Side-chain swaps in a minibinder against phosphoserine phosphatase

The binder covered an exposed strand near the N-terminus of a phosphoserine phosphatase from Pseudomonadota, along with a neighbouring helical patch near the C-terminus. The strand offered backbone hydrogen bonds and a run of greasy side chains, while the patch offered a tyrosine and an isoleucine, with basic residues nearby.

Target sequence: MRATLDGAPIDVVVQEQERRRKKILIADMDSTMIGQECIDELAEEAGLRDHVAAITARAMNGEIAFEPALRERVALLKGLPLSVIDKVISTRITLTPGGPQLVRTMRKHGAYTALVSGGFTPFTRRIAEMIGFNEERANRLIDDGTRLTGTVAEPILGREAKVEKLVEIAERLGLTPEDAIAVGDGANDLGMIQLAGTGVALHAKPAVAAQAKMRIDHGDLTALLYIQGYRKADFVQ

Starting binder, 76 residues: RDYAVTVMMESPFTGAEIIIDFVVKPYQVVTPEDKKWAEQLQAKLREELKDIPGVTVTLEGPDEDGNYDIVITKTN

Computed backbone of the complex, before any changes:
């Protein structure tokens, strides 16, 4: 039995050279621009990690749809102080290596950058601010000024919202999705990844990565700069 | 159509980042630092370039200095 190349720590991307430098970046947040799932880290602070994880597993297995699963998980967070969100960001969330360089370098060269998530605006807003994204979009957790109400604002943004955001940005800028690079790790990202001119599955499970135009299994987010033809000397820290 | 190829890896000896970026030409050579990596990279490039008509990826060597070359050719 021969060892497969898939075990080697080598990423190779092949693409048309024309238009390889992109004018739009659209990126997923959880497990893509950050190392964690924000809802899981928030649940840990509430002592509910296992309960939230069970709901997530049911949704990933197709046992419940995205919207009902989101409502169940958010409901468990009722009464959680807003200060816990800041604590989770400062103590549990890590930026994926290369993320700030990716966004800041592309922005310096005139690209428009968007952070999209099936998760929540308290996190996407703060992460977009830290990294330097032009805009962010996610579901809004409703609060009473002090605590979460256990509800999410309507309409709930599902997996189609990422595709819709890509199209809206491209149209607003007089561009097309061909002008975009998209990155995510999950099945809910495949729509935007497949629509974008350069669609990248980052550290995704094999079944997801096999459906993407391009995959990065070993490198960090600076790989997305290299595949666009940027050199390390071009990187903005 | 011109195709760009980006290879991204870490040196197995130093851990340093190795980036190889090139456009597929009628003749292109890539020279890995190590025989084992040369074999792995050649196989990976062959798989990733398989859908580009007229492309071949071969491993040559060792030369008199002990180096291995991955030779990429493309016929029109």
């Amino acid at each position: 039995m021969r060892a497969t190349l898939d075990g080697a720590p080598i990423d190779v991307v092949v693409q048309e050279q024309e238009r390889r430098r992109k004018k739009i970046l659209i990126a997923d947040m959880d497990s893509t621009m950050i190392g964690q799932e924000c809802i899981d880290e928030l649940a840990e602070e509430a002592g509910l990690r296992d309960h939230v994880a069970a709901i997530t597993a049911r949704a990933m297995n197709g046992e419940i749809a995205f919207e009902p699963a989101l409502r169940e998980r958010v409901a468990l967070l009722k009464g959680l102080p807003l200060s816990v969100i800041d604590k989770v960001i400062s103590t549990r969330i890590t930026l994926t290596p290369g993320g700030p360089q990716l966004v800041r370098t592309m922005r310096k060269h005139g690209a428009y950058t968007a952070l999209v998530s099936g998760g929540f605006t308290p996190f996407t807003r703060r992460i977009a601010e830290m990294i330097g994204f032009n805009e962010e979009r996610a579901n809004r957790l409703i609060d009473d000024g002090t605590r979460l109400t256990g509800t999410v604002a309507e309409p709930i943004l599902g997996r189609e919202a990422k595709v819709e955001k890509l199209v809206e940005i491209a149209e607003r800028l007089g561009l097309t999705p061909e002008d975009a690079i998209a990155v995510g790790d999950g099945a809910n990202d495949l729509g935007m990844i497949q629509l974008a001119g350069t669609g990248v599955a980052l550290h995704a499970k094999p079944a997801v990565a096999a459906q993407a135009k391009m995959r990065i299994d070993h490198g960090d987010l600076t790989a997305l700069l290299y595949i666009q033809g940027y050199r390390k000397a071009d990187f903005v820290q | 159509r011109d195709y760009a190829v980006t290879v991204m890896m870490e040196s197995p000896f130093t851990g340093a980042e190795i980036i190889i970026d090139f456009v597929v030409k009628p003749y292109q050579v890539v020279t890995p630092e190590d025989k084992k990596w040369a074999e792995q990279l050649q196989a990976k490039l062959r798989e990733e370039l398989k859908d580009i008509p007229g492309v071949t990826v071969t491993l040559e060597g060792p030369d008199e200095d002990g180096n291995y070359d991955i030779v990429i050719t493309k016929t029109n």

The binder's first strand paired with the target from Asp11 to Gln15. Its second strand lay against target Tyr226, and its helix covered target Ile10, Val12 and Val14. All structures and binding outcomes here were model predictions, and experiments might show otherwise. Each round made its swaps in the incumbent, the best design up to that point.

In round 1, D2A+I19L left the predicted affinity about the same. Binder residue 2 hydrogen-bonded to target Gln17 through the backbone, which alanine did as well as aspartate. In the second strand, Leu19 kept the isoleucine's contact with target Tyr226 and also reached target Arg231, which formed a salt bridge with binder Asp21. The added contacts brought no clear benefit, and the starting design stayed the incumbent.

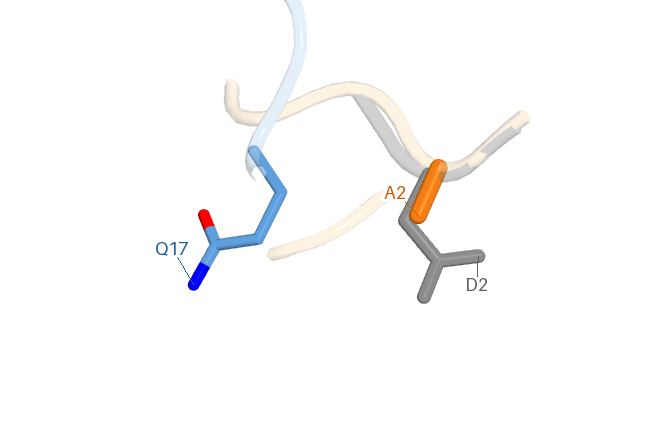
D2A beside target Gln17, with the old side chain in gray, the new one in orange and target residues in blue. These views use one predicted model apiece and draw its polar contacts as dashes; the text goes by what most predictions agree on, which may be fewer bonds.

Round 2 evaluated M8W+E17A, and the result was predicted to bind about as tightly as the incumbent. Binder Met8 had rested against target Asp11, Ala223, Tyr226 and Ile227. Tryptophan kept the backbone bond to Asp11 but lay against His218 and Gly219 instead. Binder Ala17 gave up the glutamate's hydrogen bond to target Tyr226 and salt bridge to Lys232. Either the lost contacts mattered little or the new ones compensated. Neither swap was kept.

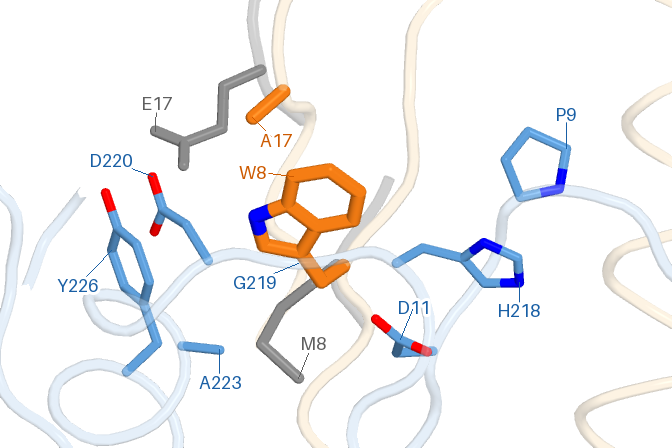
M8W+E17A, with target residues including Asp11, His218, Gly219, Ala223 and Tyr226.

Modelled binding strength for round 3's L45Y was far lower than the incumbent's. Leu45, in the binder's helix, had only grazed target Val12, and tyrosine made no lasting target contact. The binder shifted, its Leu41 leaving target Ile10 and its Lys44 and Glu48 leaving Val12. The leucine probably helped seat the helix in a way the larger ring could not. The swap was dropped.

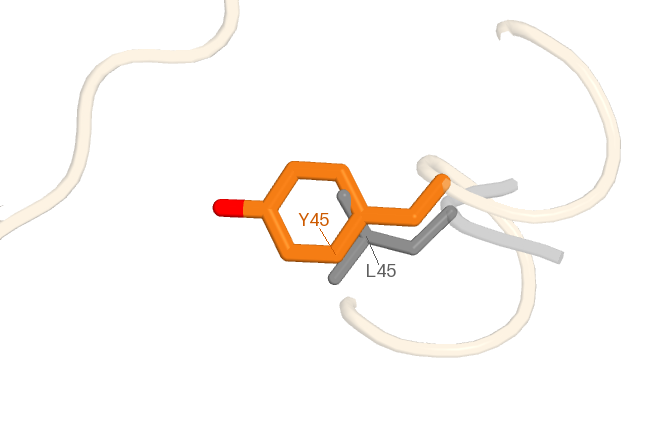
L45Y, with the old binder laid onto the new pose.

Round 4 tried K44M, which made little difference to predicted complex formation. Lys44 in the binder's helix had leaned on target Val12, and methionine touched both Val12 and Ile10. Binder Gln40 also reached Ile10, while Leu41 lost it. A greasy side chain suited these neighbours, but lysine's hydrocarbon stem apparently served as well, and the lysine stayed.

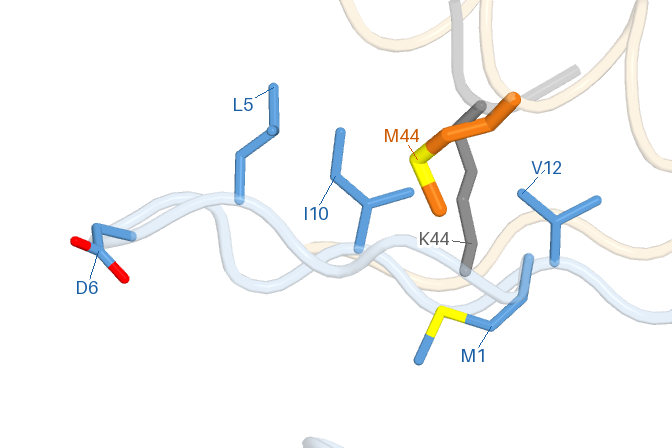
K44M, with target Ile10 and Val12 among the residues drawn.

The L45K+E48D variant of round 5 was built from the same incumbent and was computed to be much the weaker binder. Neither new helix residue held a target contact, whereas Leu45 and Glu48 had both reached Val12. Binder Leu41 and Leu49 also lost target Ile10 and Val14, respectively. A charge in place of leucine or a shorter acid could each have loosened the helix, and both were discarded.

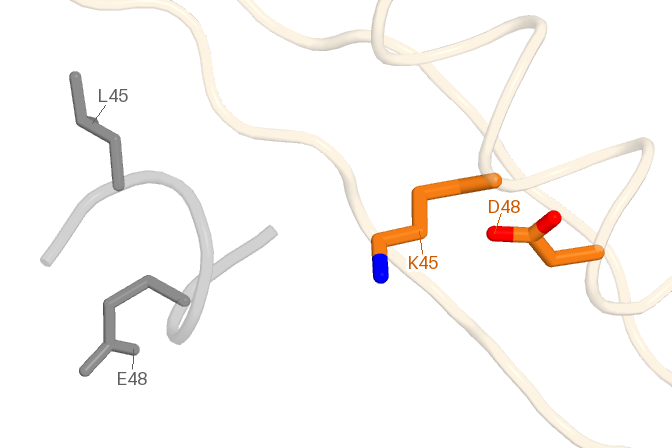
L45K+E48D, with the old binder superimposed on the new pose.

The binder bearing D2E+D34L, in round 6, was expected to engage the target less tightly than the incumbent. Binder Glu2 kept the backbone bond to target Gln17, and loop position 34 had no stable target contact before or after. Yet the pose moved: binder Asp69 and Ile70 met target Arg2, while Leu41 and Lys44 came off target Ile10 and Val12. Local contacts did not explain the shift, and the pair was rejected.

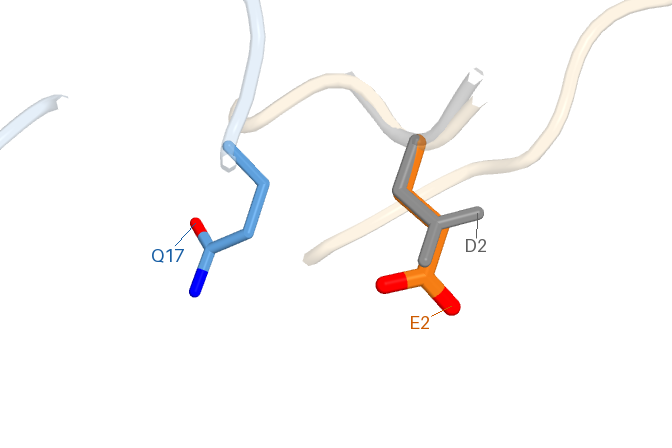
D2E beside target Gln17.

In round 7, Y3N severely compromised the predicted affinity. Tyr3, in the binder's first strand, had lain across target Val14 and Glu16. With asparagine, the binder could not be placed reliably, so there were no new contacts to interpret. The broad ring probably anchored this end of the strand as a small polar group could not. The tyrosine stayed.

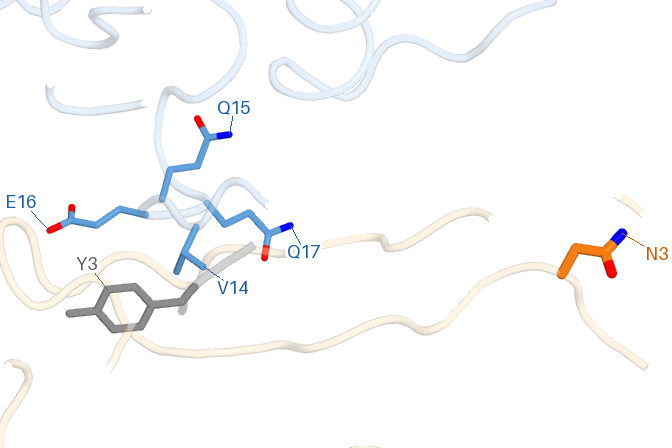
Y3N laid onto the earlier pose, near target Val14, Gln15, Glu16 and Gln17.

Round 8 evaluated L45M, predicted to be a looser binder than the incumbent. Methionine lost the leucine's light touch on target Val12, and the pose shifted. Binder Leu41, Lys44 and Glu48 lost their hold on target Ile10 and Val12, and new salt bridges from binder Asp63 and Asp69 to target Arg2 did not make up for it. Since methionine is also hydrophobic, leucine's branched shape seemed to matter, and it was retained.

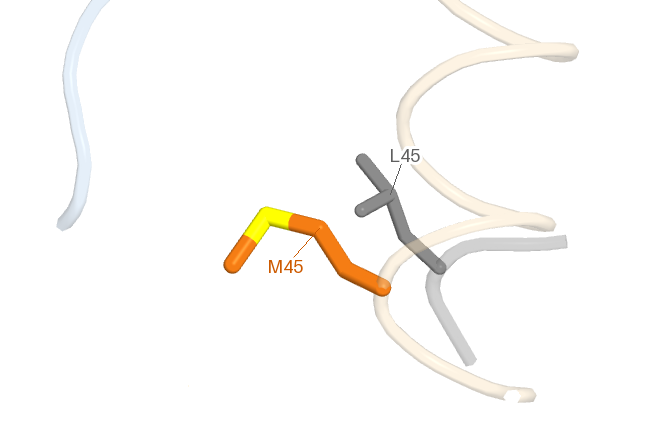
L45M, with the old binder overlaid on the new pose.

Computed binding strength for I19L+L49Y, in round 9, was about level with the incumbent's. Binder Leu19 again touched target Tyr226 and Arg231, and binder Asp21 again paired with that arginine. In the helix, Tyr49 covered target Val14 as the leucine had, suggesting room for a larger side chain there. Neither swap was carried forward.

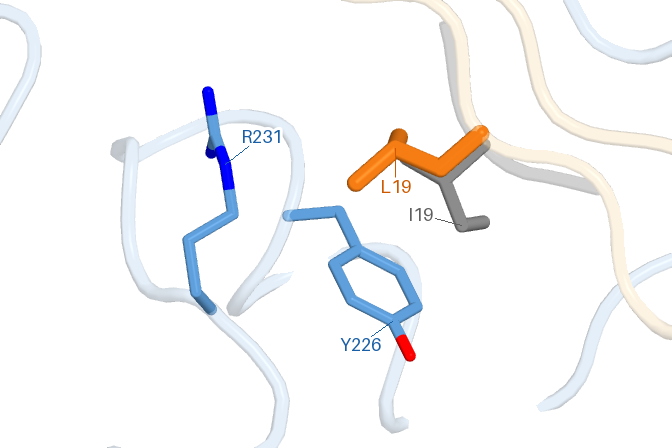
I19L with target Tyr226 and Arg231.

Round 10 tried V5W, and predicted binding suffered a large loss. Both valine and tryptophan touched target Val14 from the binder's first strand, but with tryptophan the pose changed and the helix lost contacts with target Ile10 and Val12. The bulky ring probably did not fit where strand and helix met the target together. The valine stayed.

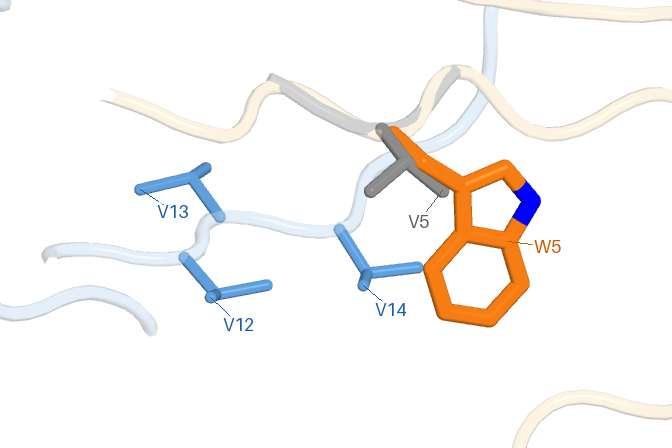
V5W near target Val12, Val13 and Val14.

The W37Y+I52V variant of round 11 came out as the stronger binder in the prediction. Tyr37, in the binder's helix, lay on target Pro9 and Ile10 as tryptophan had; either ring offers a flat face to such nonpolar side chains. Loop residue 52 brushed target Val14 before and after, and binder Val7's contact with target Val12 faded. The contacts did not explain the gain, and neither swap could be credited alone. This variant became the incumbent.

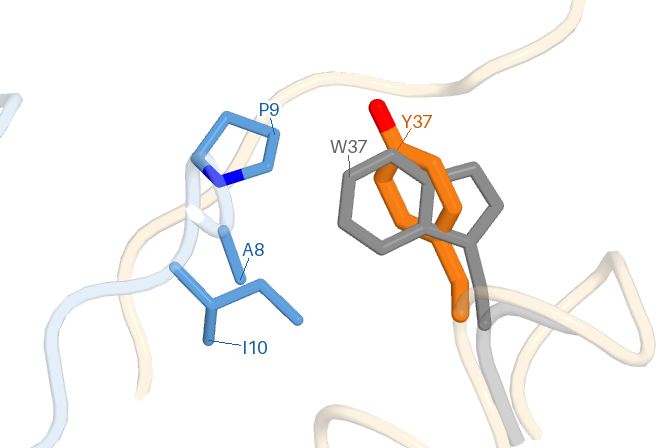
W37Y beside target Ala8, Pro9 and Ile10.

The binder bearing V7I+S11D, in round 12, was modelled to engage the target more tightly than that incumbent. In the binder's first strand, Val7 had lightly touched target Ile10, Asp11 and Val12, and isoleucine brushed only the latter two. Binder position 11 made no lasting target contact as serine or aspartate. Better packing within the binder was possible, but the contacts offered no explanation. Both swaps joined the incumbent.

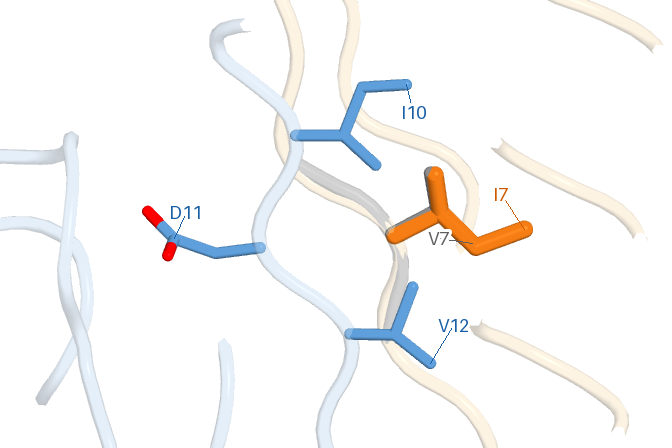
V7I near target Ile10, Asp11 and Val12.

In round 13, K36Y+L45W sharply reduced the predicted affinity. Helix position 36 held no steady contact with either residue, and binder Trp45 grazed target Met1 instead of Val12. Binder Leu41 lost target Ile10, and Glu48 lost Val14. Earlier replacements of Leu45 made the tryptophan the likelier cause, though it was not tested alone. Both swaps were dropped.

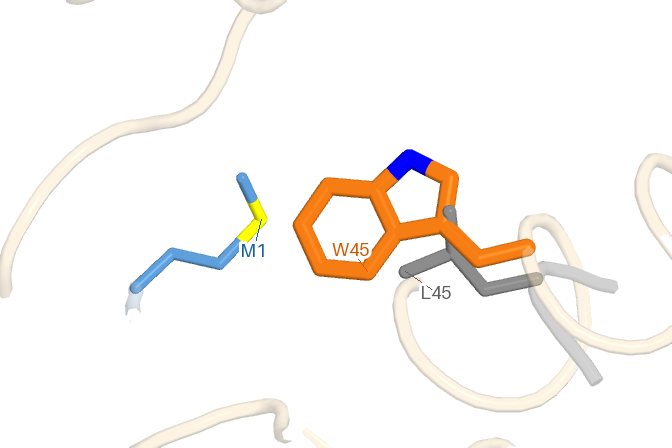
L45W near target Met1, with the old binder laid onto the new pose.

Round 14 evaluated Y3F+L49A, a far looser binder than the incumbent by prediction. Binder Phe3 preserved the ring's contacts with target Val14 and Glu16 and added Gln15, while Ala49 no longer reached Val14. Leucine and tyrosine at 49 had both covered that valine, so lost bulk was a plausible cause, although the missing hydroxyl at position 3 might also have mattered. The incumbent stood.

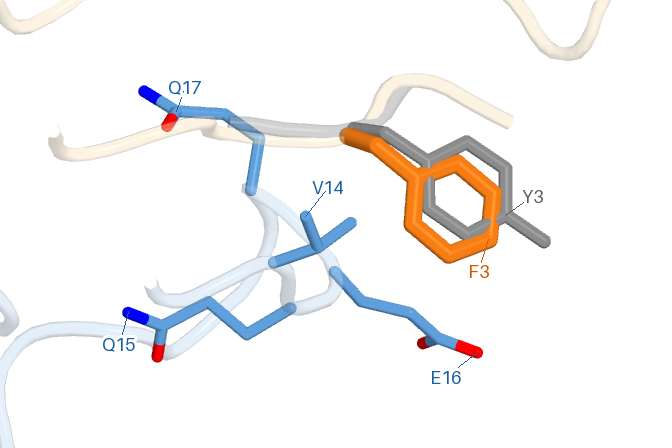
Y3F with target Val14, Gln15, Glu16 and Gln17.

Predicted binding strength for round 15's E48K was lower than the incumbent's. Glu48 in the binder's helix by then touched both target Val12 and Val14, and lysine kept only Val12. Reversing the charge near target Arg215 may also have been unfavorable, although no salt bridge had linked the two positions. The glutamate stayed.

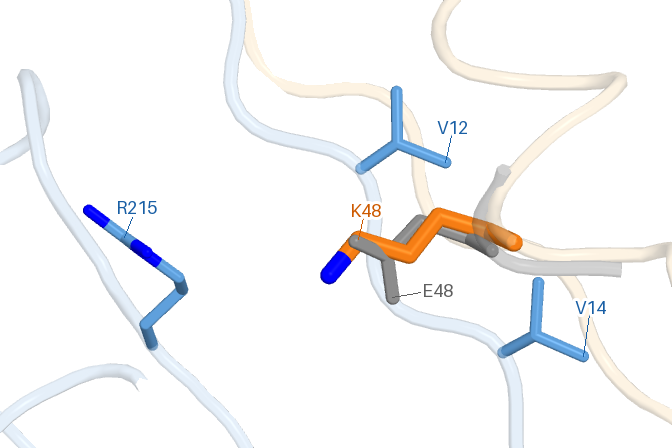
E48K with target Val12, Val14 and Arg215.

Round 16 tried P32I, which brought a gain in predicted binding. Neither residue, in the binder's third strand just ahead of the helix, made a stable target contact. However, binder Gln40 gained a hydrogen bond to the backbone of target Ala8. Removing proline's backbone constraint may have let the helix settle differently. This variant became the incumbent.

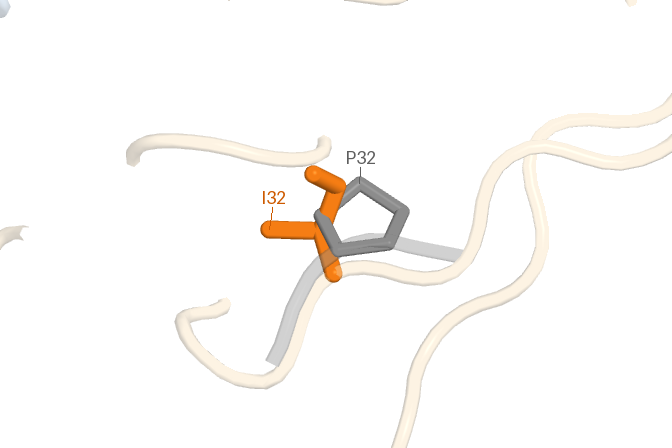
P32I, with no target residue close enough to be drawn.

The K36H+L41Y variant of round 17 was computed to be far weaker than the incumbent. In the binder's helix, Lys36 had brushed target Asp6 and Ala8, whereas histidine brushed Leu5. Binder Tyr41 still touched target Ile10, as leucine had, but binder Tyr37 lost Ala8 and Ile10, and binder Glu10 lost Pro9. The larger ring at 41 may have crowded its neighbours, though the histidine could not be ruled out. Neither was kept.

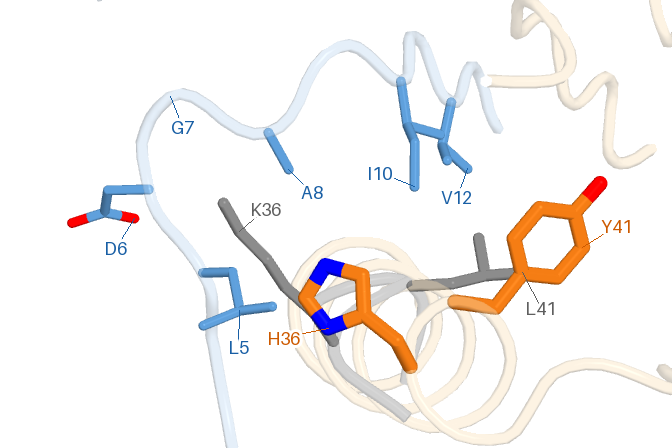
K36H+L41Y, with target residues including Leu5, Asp6, Ala8 and Ile10.

The best design overall came from round 16 and carried V7I+S11D+P32I+W37Y+I52V. It was predicted to bind far better than the starting design, with a confidently modelled interface.

Final sequence: RDYAVTIMMEDPFTGAEIIIDFVVKPYQVVTIEDKKYAEQLQAKLREELKDVPGVTVTLEGPDEDGNYDIVITKTN

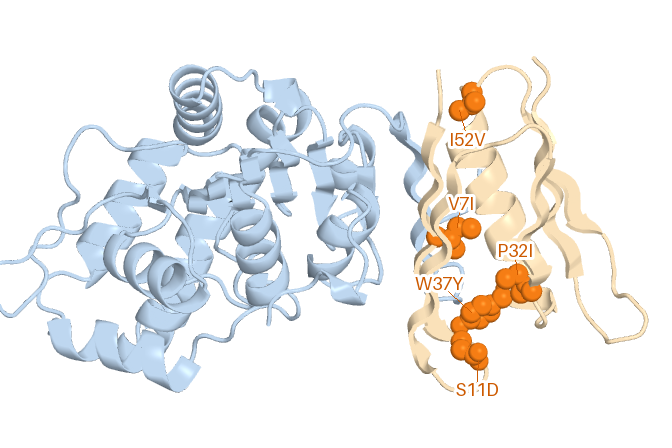
The whole final complex, with the target in pale blue, the binder in pale orange and side chains that differ from the start as orange spheres.

The predictions favored a binder that paired its first strand with the target's exposed strand and kept its helix seated over target Ile10, Val12 and Val14. On the binder's strand, that meant tyrosine at 3 and a compact valine at 5. On its helix, it meant an aromatic ring at 37, leucine at 41 and especially 45, a long side chain at 44, glutamate at 48 and a sizeable hydrophobic residue at 49. Binder positions 8, 17 and 19, facing the patch around target Tyr226, were more forgiving, though no swap there produced a gain.

The favored swaps were modest changes in size or lay away from direct contact, and only P32I was tested alone. The predictions argued against a small polar residue at binder position 3, bulk at 5, a positive charge at 48 and every replacement tried at 45. Less certainly, because they came paired with other swaps, they disfavored tyrosine at 41 and alanine at 49. Extra salt bridges at the margins were no substitute for keeping the helix on the target's greasy strand.